Scientist: The target is a SpoU rRNA methylase family protein from Salinimicrobium, possibly a single domain of it: MIQLSHDAIPFKEKKFPIVLVLDSITGPANVGSLFRLADAFSIEKMIFCGSSFSDLNSSRVKRTARATIKNVISEEQESAVDACRKLAQEGYSILALEISEGSLPVDSLKYDRFEKIALVLGNENSGIDEEVLKLADEHLHINMFGKNSSMNVAQAAGIALFEITKSLQPVK

The starting minibinder is: SPEREEDEEEEQDLLRKLSFYRRVLRLKRGFEEENAAAGKTAHARIFRNLARRAEAIIRQIEAALREVRARRAAQ

The two are predicted to dock like this:
């Protein structure tokens, strides 16, 4: 008798109550990488705001994102500020991924105290809109352990999503 | 029986988490390689450490799976 492998056993995928808000993410490769992250981390959706590159038919986006575009719900909104206000009204906690005075390392929080999370990512050069930072419930940074170079926004999001999802589904 | 259903649900949950962390591990190794190729050794080390953390979680899930499967085999 042949037993089924691990990969053959059926299971149900679950979505985390996490939305990515893209505040003017302009690089097509970054957009593509964010689609791969959104798919792998099983998030609810991505929201493209401001001057974010949102041409999902672009060959640059398709090459980086591959098949994940079809797996990930995406929306467009003109303003990251307005998108975040709407999400807050819907019960989302607004977490901004940008170092600031009083920001916290992403690995220092317990995220299960937030029912739903909107993780905001900022422009590759200028960061997150100041009005979004003012309304955010928390500011988060990646602990660089004394390193000075800035990290790519998609890679930083990957670190943040790992810490958030690990906190939301602990292994007993 | 209620116990049999609970063990089946626990195994399915562990398999879902295992699949999830295996996907995450592949992503972190990919970022490690990308940063290493770009000469960004500090960033590569961060992703290597995250990959090690994902590996540790995977080992915990595999141990829990062995326990659940042993219980189900005894039923």
């Amino acid at each position: 008798m042949i037993q089924l492998s691990h990969d053959a056993i059926p299971f149900k995928e679950k979505k985390f109550p996490i939305v990515l808000v893209l505040d003017s993410i302009t690089g097509p490769a970054n957009v593509g990488s964010l689609f791969r992250l959104a798919d792998a981390f099983s998030i609810e959706k991505m929201i493209f705001c401001g001057s974010s590159f949102s041409d999902l038919n672009s060959s640059r986006v398709k090459r980086t994102a591959r098949a994940t575009i079809k797996n990930v719900i995406s929306e467009e909104q003109e303003s990251a500020v307005d998108a975040c206000r709407k999400l807050a009204q819907e019960g989302y906690s607004i977490l901004a991924l940008e170092i600031s005075e009083g920001s916290l390392p992403v690995d220092s929080l317990k995220y299960d105290r937030f029912e739903k999370i909107a993780l905001v990512l900022g422009n590759e050069n200028s960061g997150i809109d100041e009005e979004v930072l003012k309304l955010a419930d928390e500011h988060l940074h990646i602990n660089m352990f004394g390193k000075n170079s800035s990290m790519n926004v998609a890679q930083a999001a990957g670190i943040a999503l790992f810490e958030i999802t690990k906190s939301l589904q602990p292994v007993k | 029986s209620p116990e049999r259903e609970e063990d089946e649900e626990e195994e399915q949950d562990l398999l879902r988490k295992l699949s999830f962390y295996r996907r995450v591990l592949r992503l972190k190794r990919g970022f490690e390689e990308e940063n290493a190729a770009a000469g960004k050794t500090a960033h590569a080390r961060i992703f290597r450490n995250l990959a090690r953390r994902a590996e540790a979680i995977i080992r915990q899930i595999e141990a829990a799976l062995r326990e659940v499967r042993a219980r189900r085999a005894a039923q």

What does the site look like?

Colleague: Two binder helices cover a hydrophobic patch that includes target Leu37, Phe41, Ile159 and Phe162, bordered by loops and polar side chains. All structures and binding outcomes here are computational estimates, and none is measured.

Scientist: Is the mutant with A42S and Q60R, both in the second helix, likely to gain or lose affinity?

Colleague: It is predicted to gain affinity and becomes the current lead. Binder Gln60 only grazes target Val171, whereas Arg60 packs against it and hydrogen-bonds to the backbone of target Val171 and Lys172. Binder Ser42 gives up alanine's contact with target Lys147. Arginine's reach plausibly helps, but the effects of the two substitutions cannot be separated.

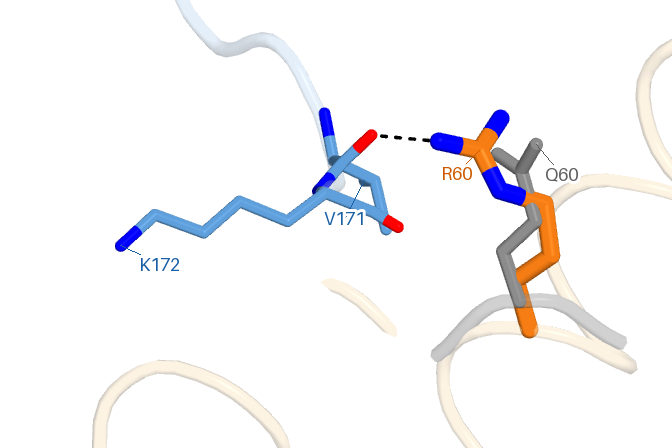
Q60R beside target Val171 and Lys172, with the old side chain gray, the new one orange and target residues blue. Here and below, any dashes link polar atoms that lie close in one sampled model; the description keeps to bonds found in a majority of the models.

Scientist: Does F20Y, in the first helix, make a better or a worse binder?

Colleague: A far worse one, by prediction. Binder Phe20 nestles against target Phe16, Phe41 and Thr165. Tyrosine keeps those contacts and adds a hydrogen bond to Thr165, so the contacts alone don't explain the drop. Perhaps burying its hydroxyl costs more than the bond repays.

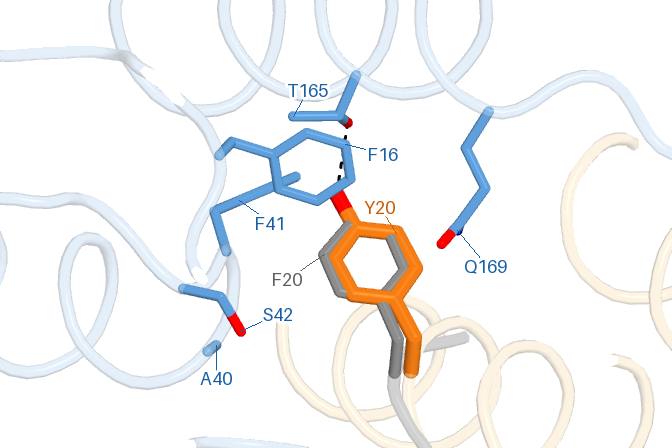
F20Y among target Phe16, Phe41 and Thr165.

Scientist: What does N35Q do to affinity?

Colleague: It sharply reduces predicted affinity. Asn35, in the binder's first helix, hydrogen-bonds to target Gln155, and with glutamine the binder cannot be placed reliably. The amide group is the same, which suggests that the extra length is the problem.

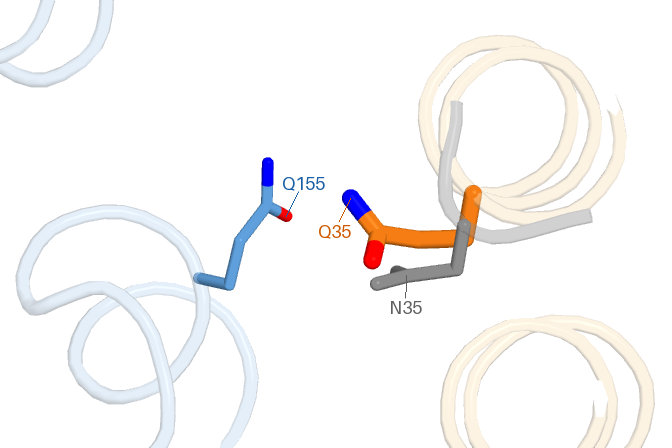
N35Q beside target Gln155.

Scientist: Is F31W together with S42R likely to gain or lose affinity?

Colleague: It is expected to lose a great deal. In the current lead, first-helix Phe31 rests on target Leu37 and Gln155, while binder Ser42 has no lasting partner. The mutant has no dependable bound structure. Tryptophan may be too bulky there, but either substitution could be responsible.

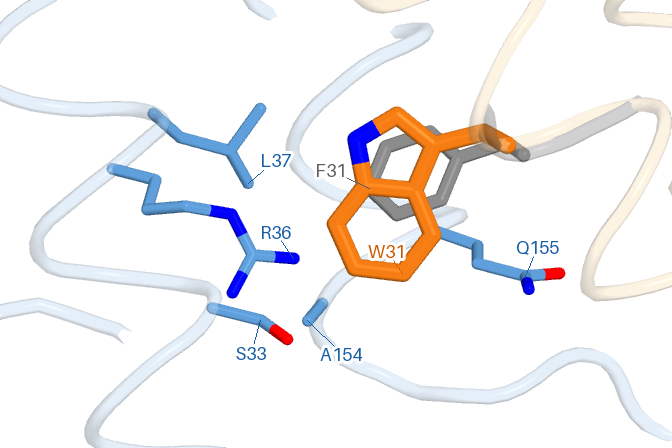
F31W overlaid on the current lead's pose, near target Leu37, Ala154 and Gln155.

Scientist: Is the binder better or worse with F20H?

Colleague: Much worse in the predictions, with no clear binding arrangement. Histidine is aromatic, but smaller and more polar than phenylalanine, so it probably makes a poor partner for the rings of target Phe16 and Phe41.

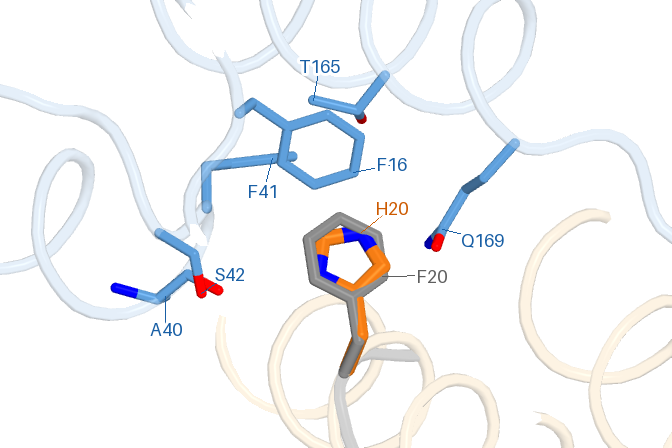
F20H overlaid on the current lead's pose, among target Phe16, Phe41 and Thr165.

Scientist: What does combining Q12R and F20R do to affinity?

Colleague: It is predicted to reduce it greatly. Gln12, in the binder's first helix, just brushes target Pro10 and Phe11, and where either arginine would sit is uncertain. The pair prevents assigning blame, though a charge at binder position 20 would fit the pattern of polar replacements faring badly there.

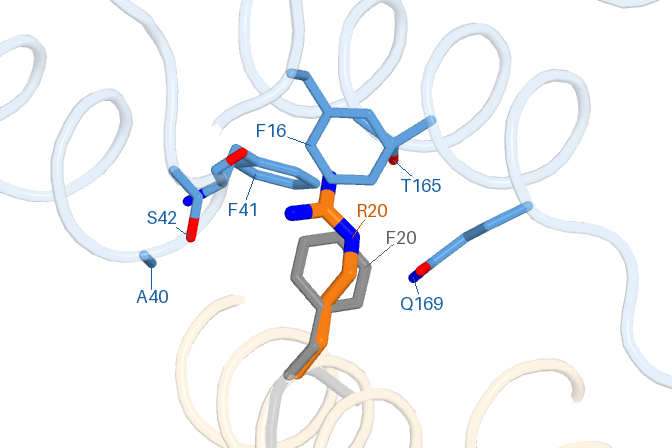
F20R overlaid on the current lead's pose, among target Phe16, Phe41 and Thr165.

Scientist: Would the L27R mutant gain or lose affinity?

Colleague: It is expected to lose heavily. Leu27, in the binder's first helix, lies against target Leu37 and Ala40, and no trustworthy complex emerges with arginine. Those nonpolar side chains presumably offer a charge nothing in exchange for the water it must shed.

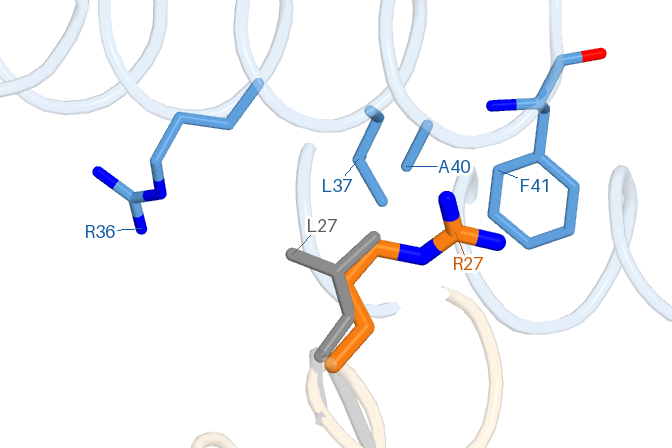
L27R overlaid on the current lead's pose, near target Leu37, Ala40 and Phe41.

Scientist: Does R16W turn this into a better or a worse binder?

Colleague: A better one, as modelled, and it becomes the current lead. Arg16, in the binder's first helix, touches target Phe11 and Lys14 and hydrogen-bonds to target Gln169. Tryptophan loses that bond but packs against all three, plus target Glu13 and Phe16. Its broad ring seems to suit the loop's aromatic rings and the carbon stretches of its charged side chains. Binder Leu27 also picks up target Phe41.

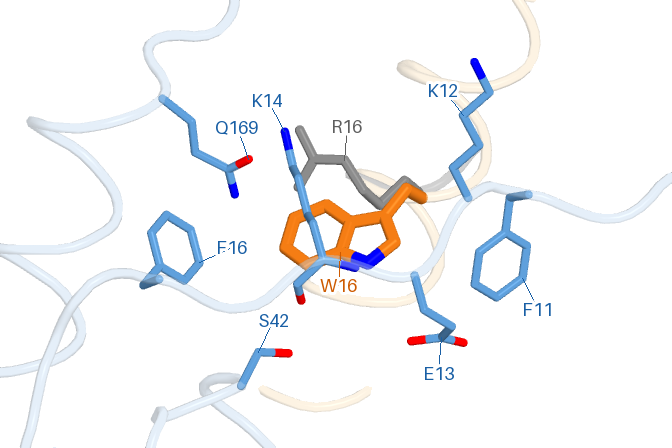
R16W beside target Phe11, Glu13, Lys14, Phe16 and Gln169.

Scientist: How does L27Y affect affinity?

Colleague: It lowers computed affinity steeply. Tyrosine keeps leucine's contacts with target Leu37 and Phe41 but loses target Ala40, while binder Phe31 gains target Ala154. Taken with the arginine result, this suggests that position 27 needs a compact, nonpolar side chain.

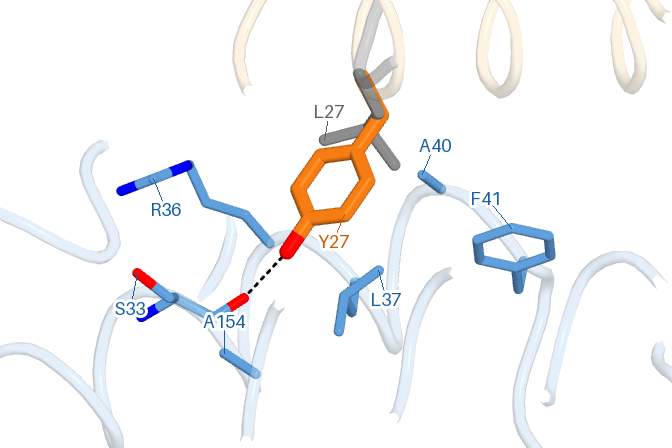
L27Y among target Leu37, Ala40, Phe41 and Ala154.

Scientist: Is F31D likely to bring a gain or a loss?

Colleague: A large predicted loss of affinity. Aspartate replaces the ring lying against target Leu37 and Gln155 with a short, charged group, and the binder's placement becomes uncertain. Lost packing and a charge beside leucine could both contribute.

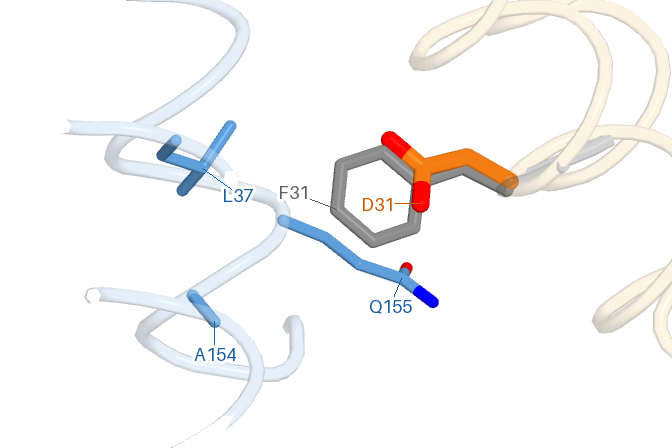
F31D overlaid on the current lead's pose, near target Leu37, Ala154 and Gln155.

Scientist: Does K17E give a better or a worse binder?

Colleague: A far worse one is predicted. Lys17, in the binder's first helix, leans on target Gln169, whereas glutamate finds no stable contact. The binder shifts, parting its Trp16 from target Glu13 and its Ile61 from target Val171. Shorter reach or reversed charge may be the cause.

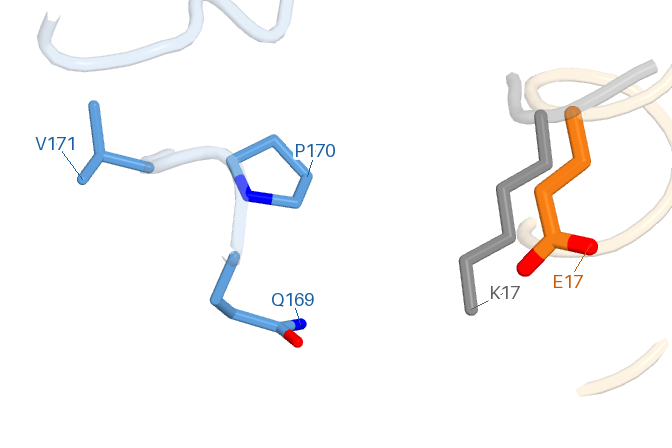
K17E near target Gln169, Pro170 and Val171.

Scientist: What does W16M do to affinity?

Colleague: It reduces the expected affinity. Methionine still meets target Lys14 and Gln169 but misses target Phe11, Glu13 and Phe16. A slender chain apparently cannot cover the loop as the ring does, and a new hydrogen bond from binder Lys28 to the backbone of target Gly158 does not make up the difference.

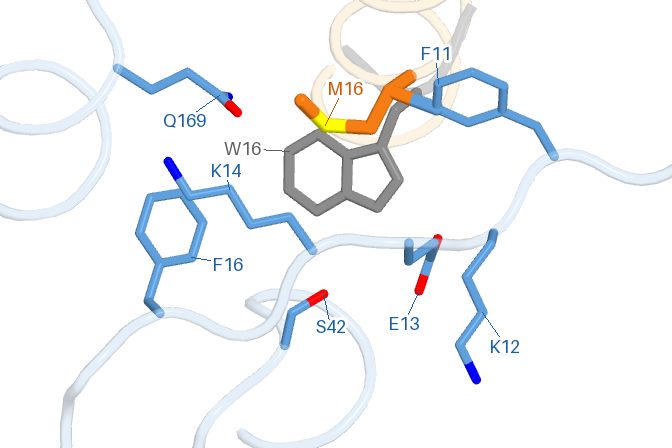
W16M beside target Phe11, Glu13, Lys14, Phe16 and Gln169.

Scientist: Is the K28L mutant likely to gain or lose affinity?

Colleague: It is predicted to gain, and it becomes the current lead. At this first-helix position, both lysine and leucine pack against target Phe162. Elsewhere, binder Trp16, Tyr21 and Leu27 lose touch with target Glu13, Phe162 and Ala40, respectively, so the contacts don't account for the gain. Leucine may simply be easier than lysine to bury against an aromatic ring.

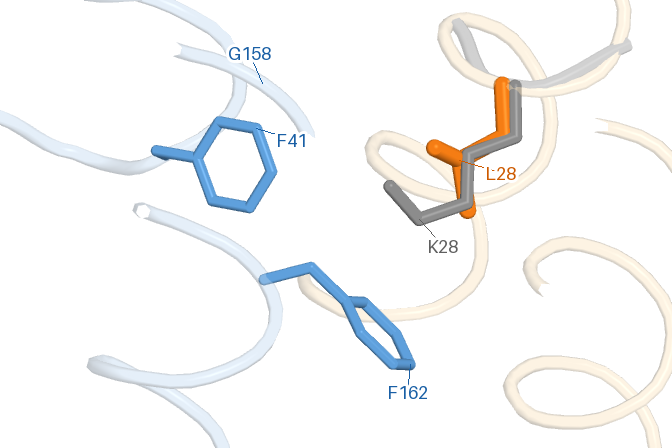
K28L near target Phe41, Gly158 and Phe162.

Scientist: Does F47G make the binder better or worse?

Colleague: Worse, according to the prediction. Phe47, in the binder's second helix, sits against target Met151, Gln155 and Ile159, and glycine holds none of them, though binder Ile46 now reaches Ile159. Removing the ring probably leaves a gap, and glycine may also loosen the helix.

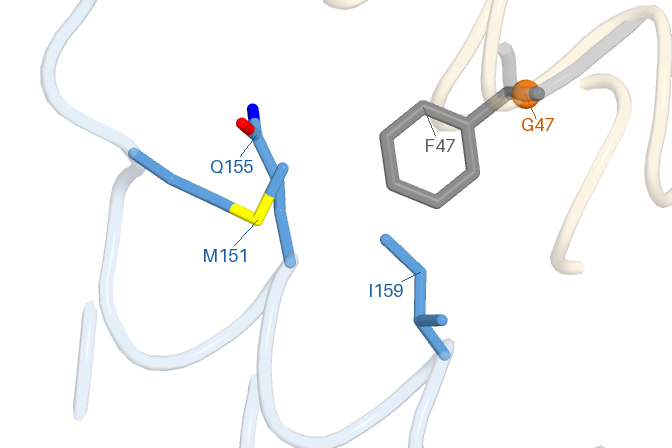
F47G beside target Met151, Gln155 and Ile159.

Scientist: What effect does L18Y have on affinity?

Colleague: It leaves predicted affinity about the same, so the current lead stays. Neither leucine nor tyrosine at this first-helix position keeps a contact with the target, which probably explains the tolerance.

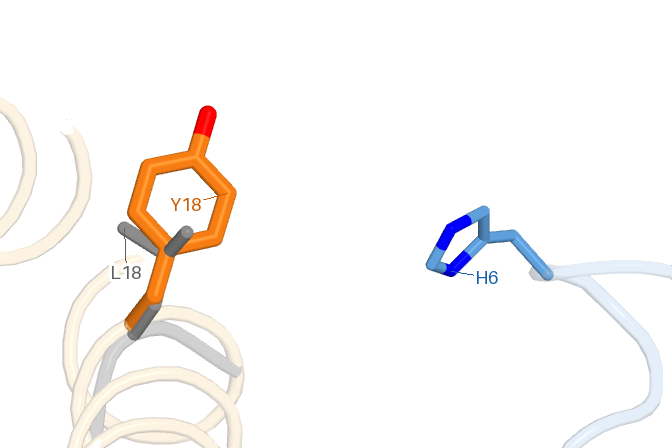
L18Y shown with target His6.

Scientist: Would A64Q with R72L, both in the second helix, gain or lose affinity?

Colleague: Likely neither; predicted affinity holds, and the pair is not carried forward. Unlike alanine, binder Gln64 touches target Lys172 and hydrogen-bonds to its backbone, while binder position 72 has no steady partner either way. A bond at the target's chain end may be worth little, although neither substitution is assessed alone.

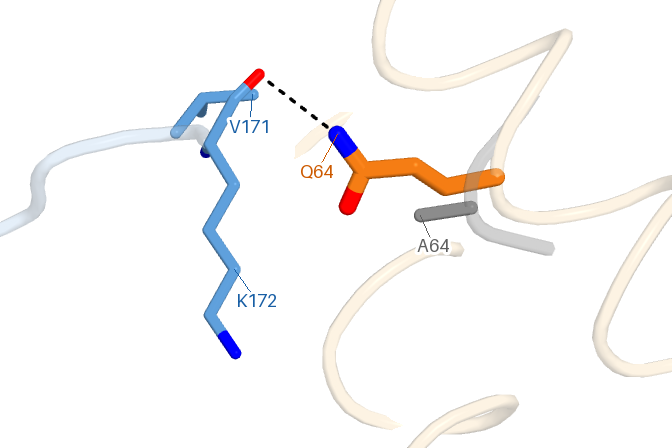
A64Q beside target Val171 and Lys172.

Scientist: Which design ranks best overall?

Colleague: The one carrying R16W, K28L, A42S and Q60R. It is predicted to bind far better than the start, with a confidently modelled interface. Its sequence is: SPEREEDEEEEQDLLWKLSFYRRVLRLLRGFEEENAAAGKTSHARIFRNLARRAEAIIRRIEAALREVRARRAAQ

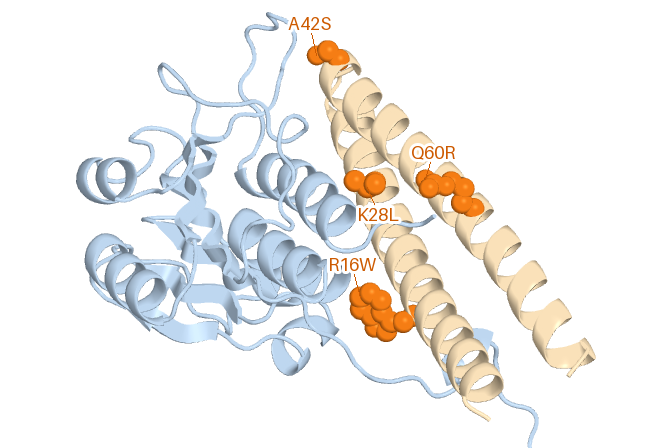
The whole final complex, with the target pale blue, the binder pale orange and side chains that differ from the start as orange spheres.

Scientist: So what does this target want from a binder?

Colleague: The predictions favor a closely fitted hydrophobic face on the first helix. That means a broad tryptophan at 16 over target Phe11, Lys14 and Phe16, phenylalanine at 20 against target Phe16 and Phe41, and leucines at 27 and 28 against target Leu37, Phe41 and Phe162. Binder Phe31 supplies a ring beside target Gln155, and Phe47 on the second helix covers target Met151 and Ile159.

Around that core, they favor polar side chains of suitable length: binder Asn35 for target Gln155, Lys17 for target Gln169 and the backbone of Pro170, and possibly Arg60 for the backbone of target Val171. They argue against polar or charged groups at binder positions 20 and 27, even a tyrosine hydroxyl, and against acids at 17 or 31, a longer amide at 35, or giving up the rings at 16 and 47.